Interviewer: This site mixes greasy helical surfaces with many acidic side chains, so a binder has to cover the first while accommodating the second. The target is the terminase small subunit from a Rhodospirillaceae bacterium: MPTKDELTADINAMAVEITEALTLLKNDEDVELVDIEPRVRAAMEAVGDLAPDDAVEMRPLLVSLLEKMEEFSLILQDKINEINTEEDNARKEESDENN

The starting binder is a nanobody, numbered sequentially along its chain: QVQLQESGGGLVMTGGSLRLSCAVSGRTFDVLAMAWFRQAPGKEREFVSGMFSFFGVTYSADSVKDRFTISRDKTKNTVYLQMNSLKPEDTAVYYCAAGKRISAEGFGEPDGYDYWGQGTQVTVSS

Predicted complex (target, then binder):
């Protein structure tokens, strides 16, 4: 079982990795995240297994990590929408107002 | 390192439903992207639906987005494609694909995926 200090370090490291990945995504570069899904899941389980006082103290840090993940998801969705918009623009020359 | 095996294809009537399965094995935690592609005879392989499940993002081709749903069961390491309101135009070999990265080239491009299954035939009859 990780200690509270070890868990803090793990969560902070993941937040840095996701922030760096977000920068790559915004710069239209490929993104890789090593073992990120099992690491996040393990952190959530470990916080849930802490003594109540420690778990309460750790919740803001876990929430901050999850908010960073949500930001990544929103930017990823925007990238998908940009691709759709580019395809729509390419169709404008072929479209007829009667269609 | 990652092996994909599709199943669930077959013959179905227009308006019917099928659920395709993709069993995922090997080093599955390196995978950031999963997708379904299809290839009809004489046509190029085309994107159907994909997901970045860890980030809660799914995306589908416009032609299927109201009828097909991609999902994942992590306890079974299986990705699904639920296909409803099937049309003859959906007849194709369906391929499961997986990628270790989120590709800058585009999310619907085959080159963004590192691992591929053997394919499963779906035939939609009138």
């Amino acid at each position: 079982m990780p200690t509270k200090d070890e868990l803090t370090a793990d969560i902070n490291a993941m937040a840095v990795e996701i922030t760096e990945a977000l920068t790559l995504l915004k710069n239209d570069e490929d993104v890789e995240l090593v073992d990120i899904e099992p690491r996040v899941r393990a952190a959530m389980e470990a916080v849930g297994d802490l003594a109540p006082d420690d778990a309460v103290e750790m919740r803001p840090l876990l929430v901050s990590l999850l908010e960073k993940m949500e930001e990544f998801s929103l930017i990823l969705q925007d990238k998908i929408n940009e691709i759709n918009t580019e395809e729509d623009n390419a169709r404008k020359e072929e479209s007829d107002e009667n269609n | 390192q990652v092996q994909l095996q599709e199943s669930g294809g077959g013959l179905v009537m227009t308006g019917g439903s099928l659920r395709l399965s993709c069993a995922v094995s090997g080093r599955t935690f390196d995978v950031l992207a999963m997708a379904w592609f299809r290839q009809a005879p004489g046509k190029e392989r085309e994107f159907v639906s994909g997901m970045f499940s860890f980030f809660g993002v799914t995306y589908s081709a416009d032609s299927v987005k109201d009828r097909f749903t991609i999902s994942r069961d992590k306890t079974k390491n299986t990705v699904y494609l639920q296909m409803n309101s099937l049309k003859p135009e959906d007849t194709a070999v369906y391929y499961c694909a997986a990628g270790k990265r989120i590709s800058a080239e585009g999310f619907g491009e085959p080159d963004g995926y590192d691992y591929w299954g053997q394919g499963t035939q779906v035939t939609v009859s009138s």

Designer: All structures and outcomes here are computed predictions and may not reflect real binding.

Interviewer: In CDR2, binder F54 rests against the target's I36, E37, V40 and M69. Is F54L predicted to reduce binding?

Designer: Yes, sharply. No reliable binding arrangement emerges. Leucine is also hydrophobic, but probably covers this patch less fully than the ring.

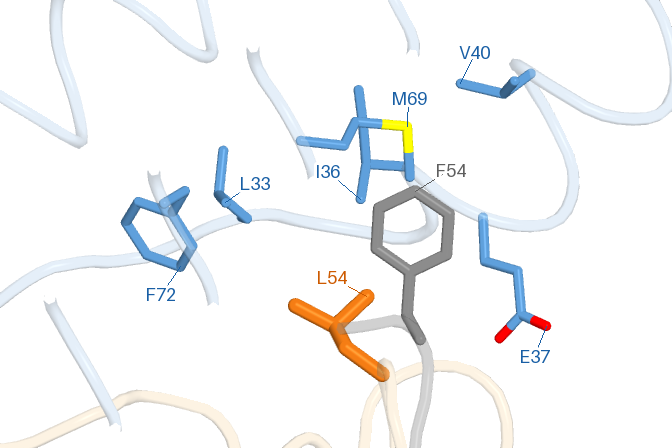
Binder edit F54L near target I36, E37, V40 and M69, with the old side chain gray, the new orange and target residues blue. Throughout, dashed lines are the polar contacts of just the one model drawn; the text counts only contacts that most of the models share.

Interviewer: CDR3's I102 touches target V31, F72 and L76, and shares a backbone hydrogen bond with V31. Should I102G bind worse than the starting design?

Designer: Yes, far worse in the prediction, with no dependable placement. Glycine removes the hydrophobic side chain and may loosen the backbone that makes that bond.

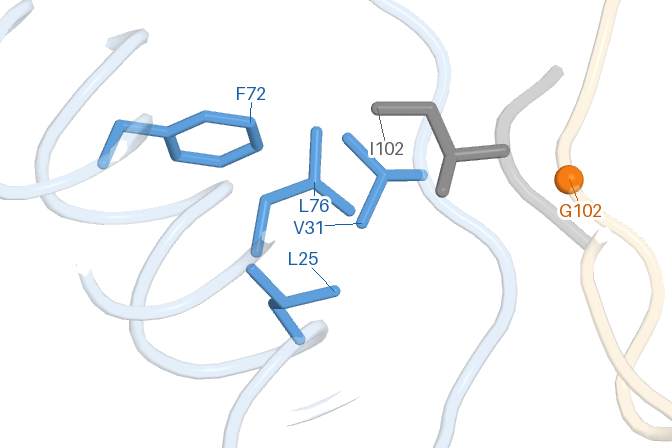
I102G overlaid on the earlier pose, near target V31, F72 and L76.

Interviewer: CDR1's F29 lies against target P38. Can F29S out-bind the starting design?

Designer: Yes, by a wide predicted margin. Serine keeps the P38 contact and hydrogen-bonds to target D35, so a small hydroxyl seems to suit this acidic edge better than a ring. This becomes the current lead.

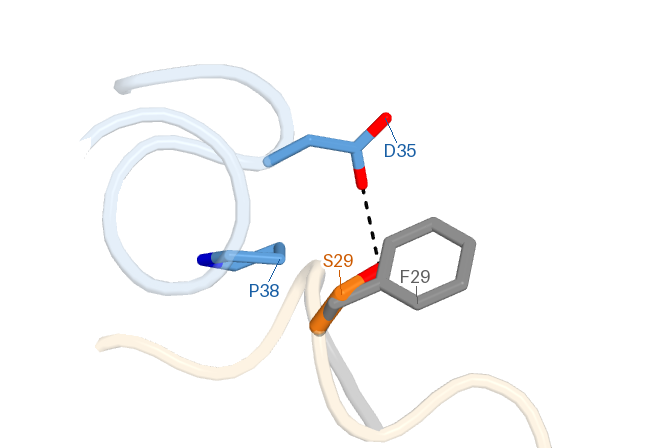
F29S beside target D35 and P38.

Interviewer: CDR1's L32 touches target E32 and L33. Your verdict on L32N: help, hindrance or neither?

Designer: A predicted hindrance. The binder adopts a different pose, with the asparagine against target Q77. Leucine's nonpolar contact may help hold the original arrangement.

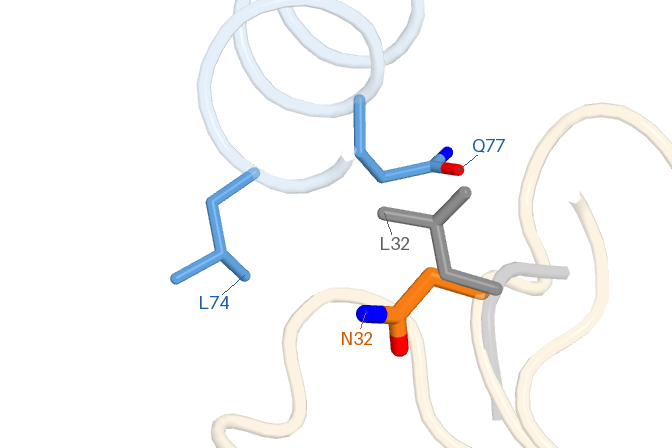
L32N near target L74 and Q77, with the old binder overlaid on the new pose.

Interviewer: CDR3's A104 touches target D28 and E29, and its backbone hydrogen-bonds to target D30. Estimate whether A104V improves, impairs or maintains binding.

Designer: It likely impairs it, greatly. Valine keeps that bond and reaches target L25, V31, L33 and L76, but the pose shifts and binder S29 loses its bond to target D35. In this setting, the new contacts apparently don't repay the rearrangement.

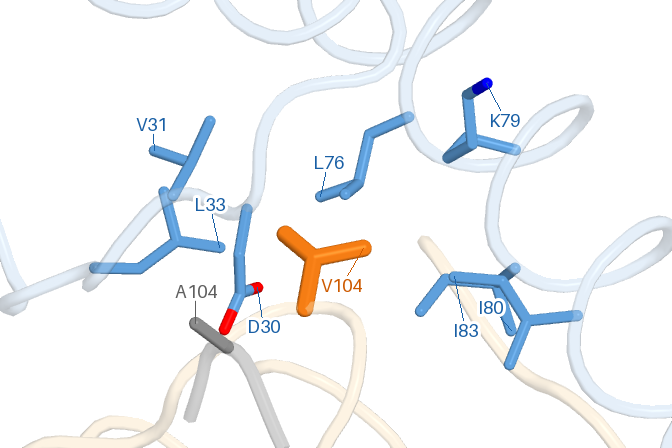
A104V near target D30, V31, L33 and L76, with the old binder overlaid on the new pose.

Interviewer: Binder F55 contacts target L33, F72, S73 and L76, with a backbone bond to S73. Binder T58 grazes target Q77, and binder F107 covers target L76, K79, I80 and I83. Is F55M/T58L/F107K expected to reduce binding?

Designer: Yes, it is. Methionine retains only F72 and L76, leucine still just brushes Q77, and lysine touches I80 and hydrogen-bonds to target N84. Lost aromatic contact could be the cost, but no edit is isolated.

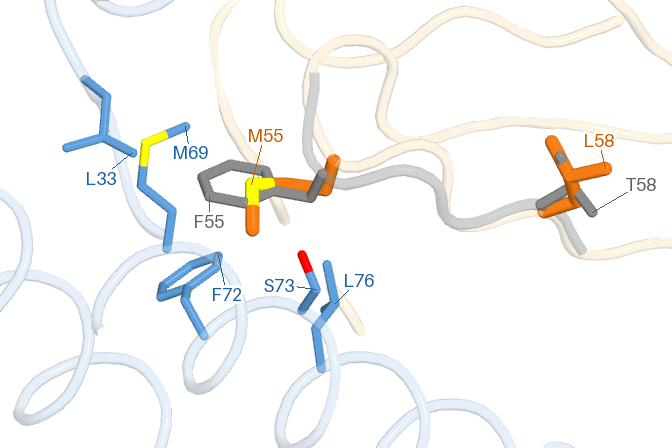
F55M and T58L near target L33, F72, S73 and L76.

Interviewer: Binder S29 bonds to target D35, while binder F54 and F55 cover the hydrophobic patch. Should S29N/F54M/F55L bind worse than the current lead?

Designer: Yes, much worse by prediction, and its position on the target is uncertain. Removing both rings is a plausible cause, though the asparagine may contribute.

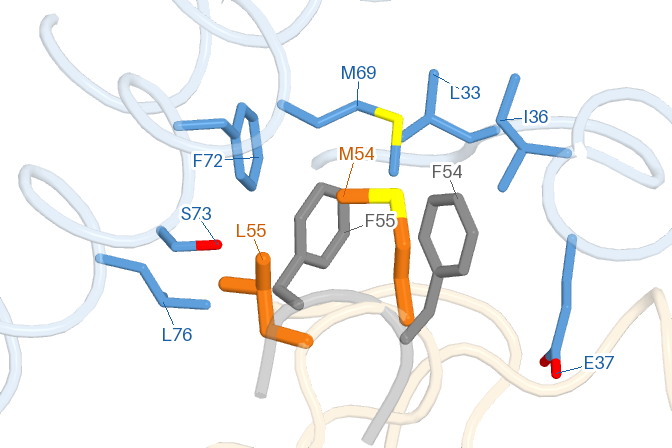
F54M and F55L overlaid on the earlier pose, near target L33, I36, M69 and F72.

Interviewer: Back to binder I102, which sits against target V31, F72 and L76. Can I102F out-bind the current lead?

Designer: No, it is predicted to fall far short, without a convincing docking. Since glycine also fares badly, the position seems to need isoleucine's size and shape.

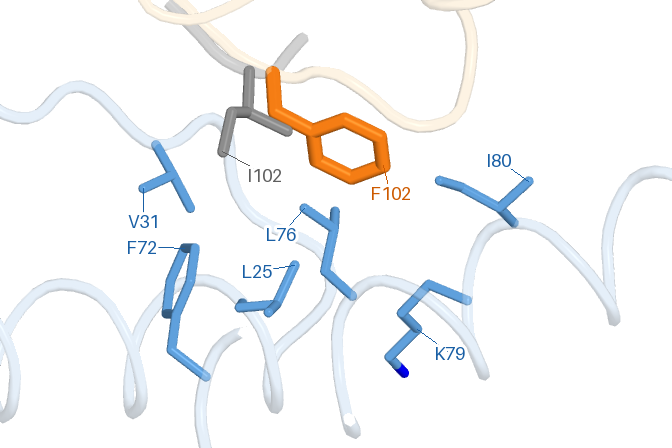
I102F among target V31, F72, L76 and I80.

Interviewer: Binder F55 lies by target F72, binder A104 by the acidic loop, and binder F107 by target I80. What is your verdict on F55Y/A104N/F107W?

Designer: A major predicted hindrance, with no trustworthy complex. All three side chains grow, so crowding is possible, but I can't single one out.

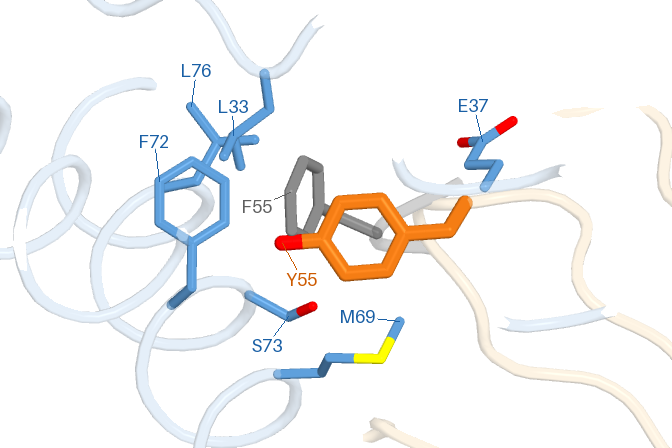
F55Y near target L33, M69, F72 and S73.

Interviewer: CDR1's R27 only skims target D35. What is your estimate for R27I?

Designer: It likely impairs binding. Isoleucine makes no lasting target contact. Even a peripheral positive charge may be useful beside an acidic surface.

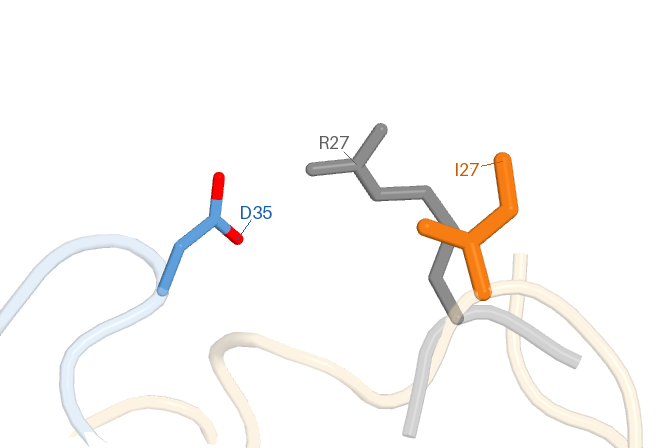
R27I near target D35.

Interviewer: Binder F54 occupies the patch around target V40, binder Y59 touches target I80, and binder A104 borders target D28 and E29. Is F54L/Y59L/A104T predicted to reduce binding?

Designer: Yes, severely, and the binder has no clear placement. F54L alone does similar damage in the starting design, so this says little about the other two edits.

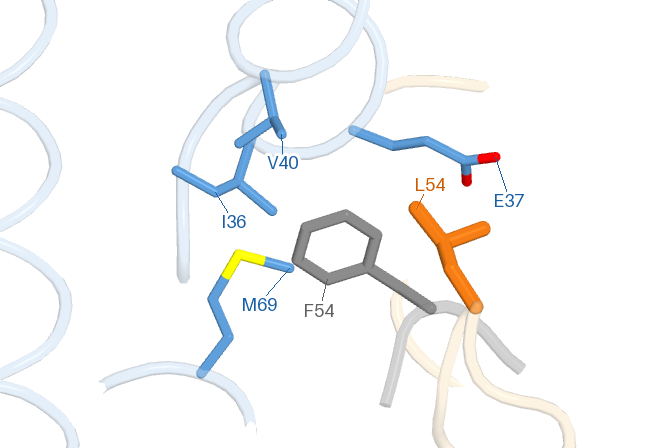
F54L overlaid on the earlier pose, near target I36, E37, V40 and M69.

Interviewer: Next to the binder's F54 and F55 on the hydrophobic patch, its V57 touches target S73 and L76. Should we expect F54P/F55V/V57T to bind worse?

Designer: Yes, far worse, with no credible binding mode. Both rings disappear and proline constrains the backbone, either of which could undo CDR2's fit.

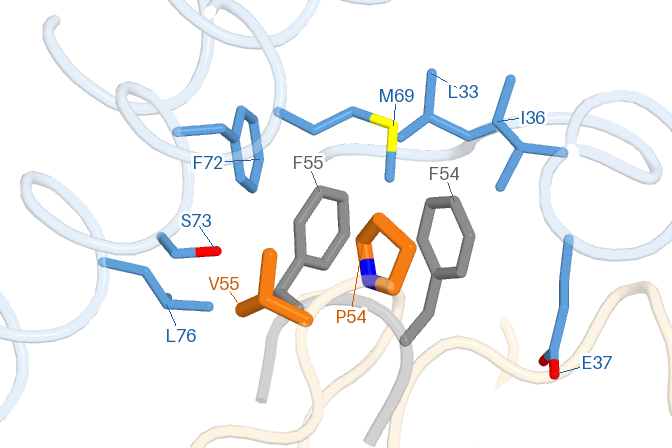
F54P and F55V overlaid on the earlier pose, near target I36, M69, F72 and S73.

Interviewer: CDR3's G108 has no stable contact with the target. Can G108K out-bind the current lead?

Designer: Yes, the prediction says it can. Lysine hydrogen-bonds to target N84 and forms a salt bridge with target E87. That seems to outweigh binder F107 losing target L76 and K79. The current lead now carries F29S/G108K.

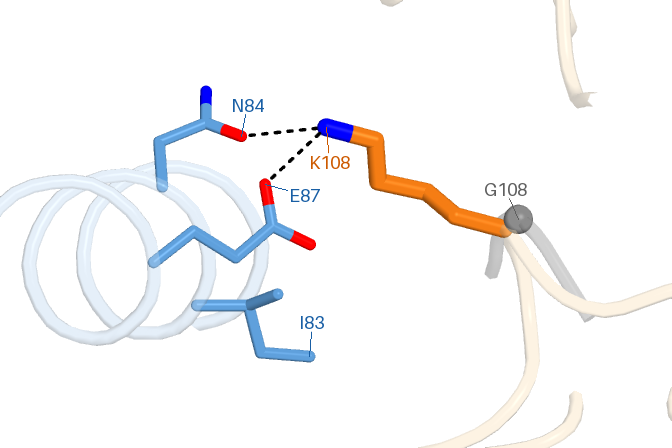
G108K near target I83, N84 and E87.

Interviewer: Binder F54 still contacts target I36, E37, V40 and M69. Is F54L a help, a hindrance or neither in this background?

Designer: A predicted hindrance, though milder than before. Leucine keeps I36, E37 and M69 but loses V40, which supports the idea that the ring's reach matters.

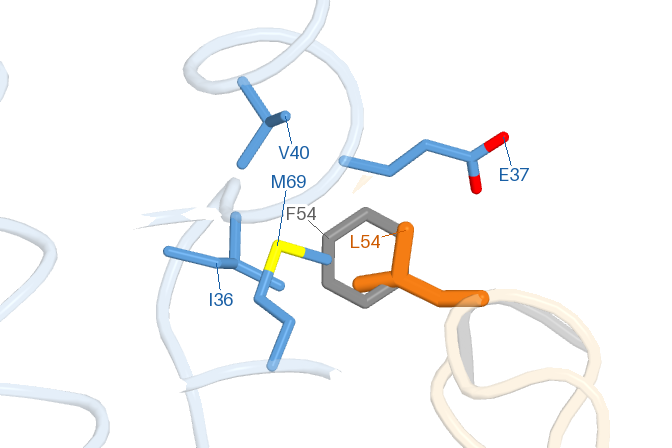
F54L against target I36, E37, V40 and M69.

Interviewer: Binder A104 still touches target D28 and E29 and bonds to target D30. Estimate the effect of A104V now.

Designer: It likely maintains binding, so the current lead stays. Valine trades those contacts for target K79 and I83, while binder S103 picks up a bond to target D30. The same edit is costly earlier, so tolerance here apparently depends on the surrounding loop.

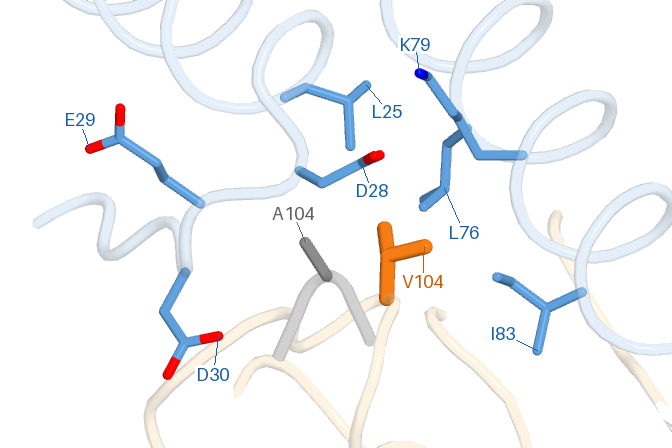
A104V near target D28, D30, K79 and I83.

Interviewer: Binder L32 remains against target E32 and L33. Does the model expect L32N to reduce binding this time?

Designer: Yes, heavily. Asparagine hydrogen-bonds to target L33's backbone, but binder S29 loses target P38 and binder F55 loses target L76. In both backgrounds, a polar amide seems a poor substitute for leucine.

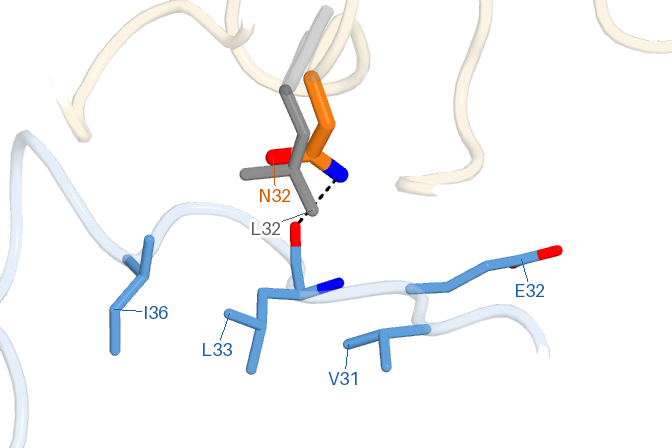
L32N near target V31, E32 and L33.

Interviewer: Binder F52 touches target L76, binder E105 sits against the like-charged target D28, and binder F107 contacts target I80 and I83. Should F52Y/E105K/F107R bind worse than the current lead?

Designer: No, it should bind better, and it becomes the current lead. Tyrosine keeps L76, and lysine turns the repulsion with D28 into a salt bridge. Arginine keeps I80, hydrogen-bonds to target N84 and pairs with target E87. Better charge matching is the likely reason, though the three edits share the credit.

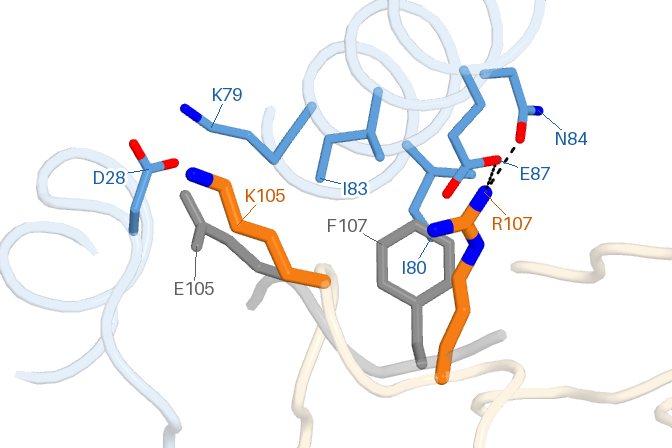
E105K and F107R near target D28, I80, N84 and E87.

Interviewer: Binder L32 meets target E32 and L33, binder Y52 meets target L76, and binder Y59 just brushes target I80. Can L32K/Y52E/Y59L out-bind the current lead?

Designer: No, it falls far short in the prediction, which finds no firm pose. Putting charges where nonpolar contacts were may be responsible, but the effects can't be separated.

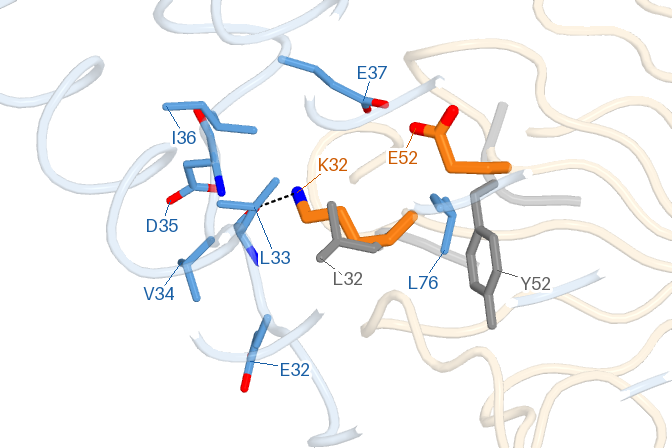
L32K and Y52E near target E32, L33 and L76.

Interviewer: Which design comes out best overall?

Designer: The one carrying F29S/F52Y/E105K/F107R/G108K. It has a confidently modelled interface and is predicted to bind far better than the start: QVQLQESGGGLVMTGGSLRLSCAVSGRTSDVLAMAWFRQAPGKEREFVSGMYSFFGVTYSADSVKDRFTISRDKTKNTVYLQMNSLKPEDTAVYYCAAGKRISAKGRKEPDGYDYWGQGTQVTVSS

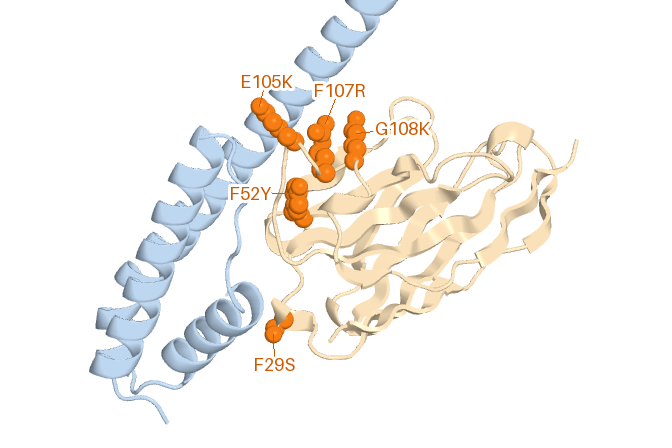
The final complex, with the target pale blue, the binder pale orange and side chains that differ from the start as orange spheres.

Interviewer: So what does this target want from a binder?

Designer: The predictions favor a closely fitted hydrophobic center. On the binder, that means phenylalanine at 54 over target I36, V40 and M69, isoleucine at 102 against target F72 and L76, and leucine at 32 beside target L33. Rings at 52 and 55 also look worth keeping, though they are only changed alongside other edits.

Around that center, they favor partners for the target's acids: serine at binder 29 for target D35, the existing arginine at 27, and lysine at 108 for target E87. Positive side chains at binder 105 and 107, facing target D28 and E87, are favored as part of a combined change. They argue against shrinking position 54, replacing I102 with something much smaller or larger, or making position 32 polar, and extra bulk at 104 brings no predicted gain.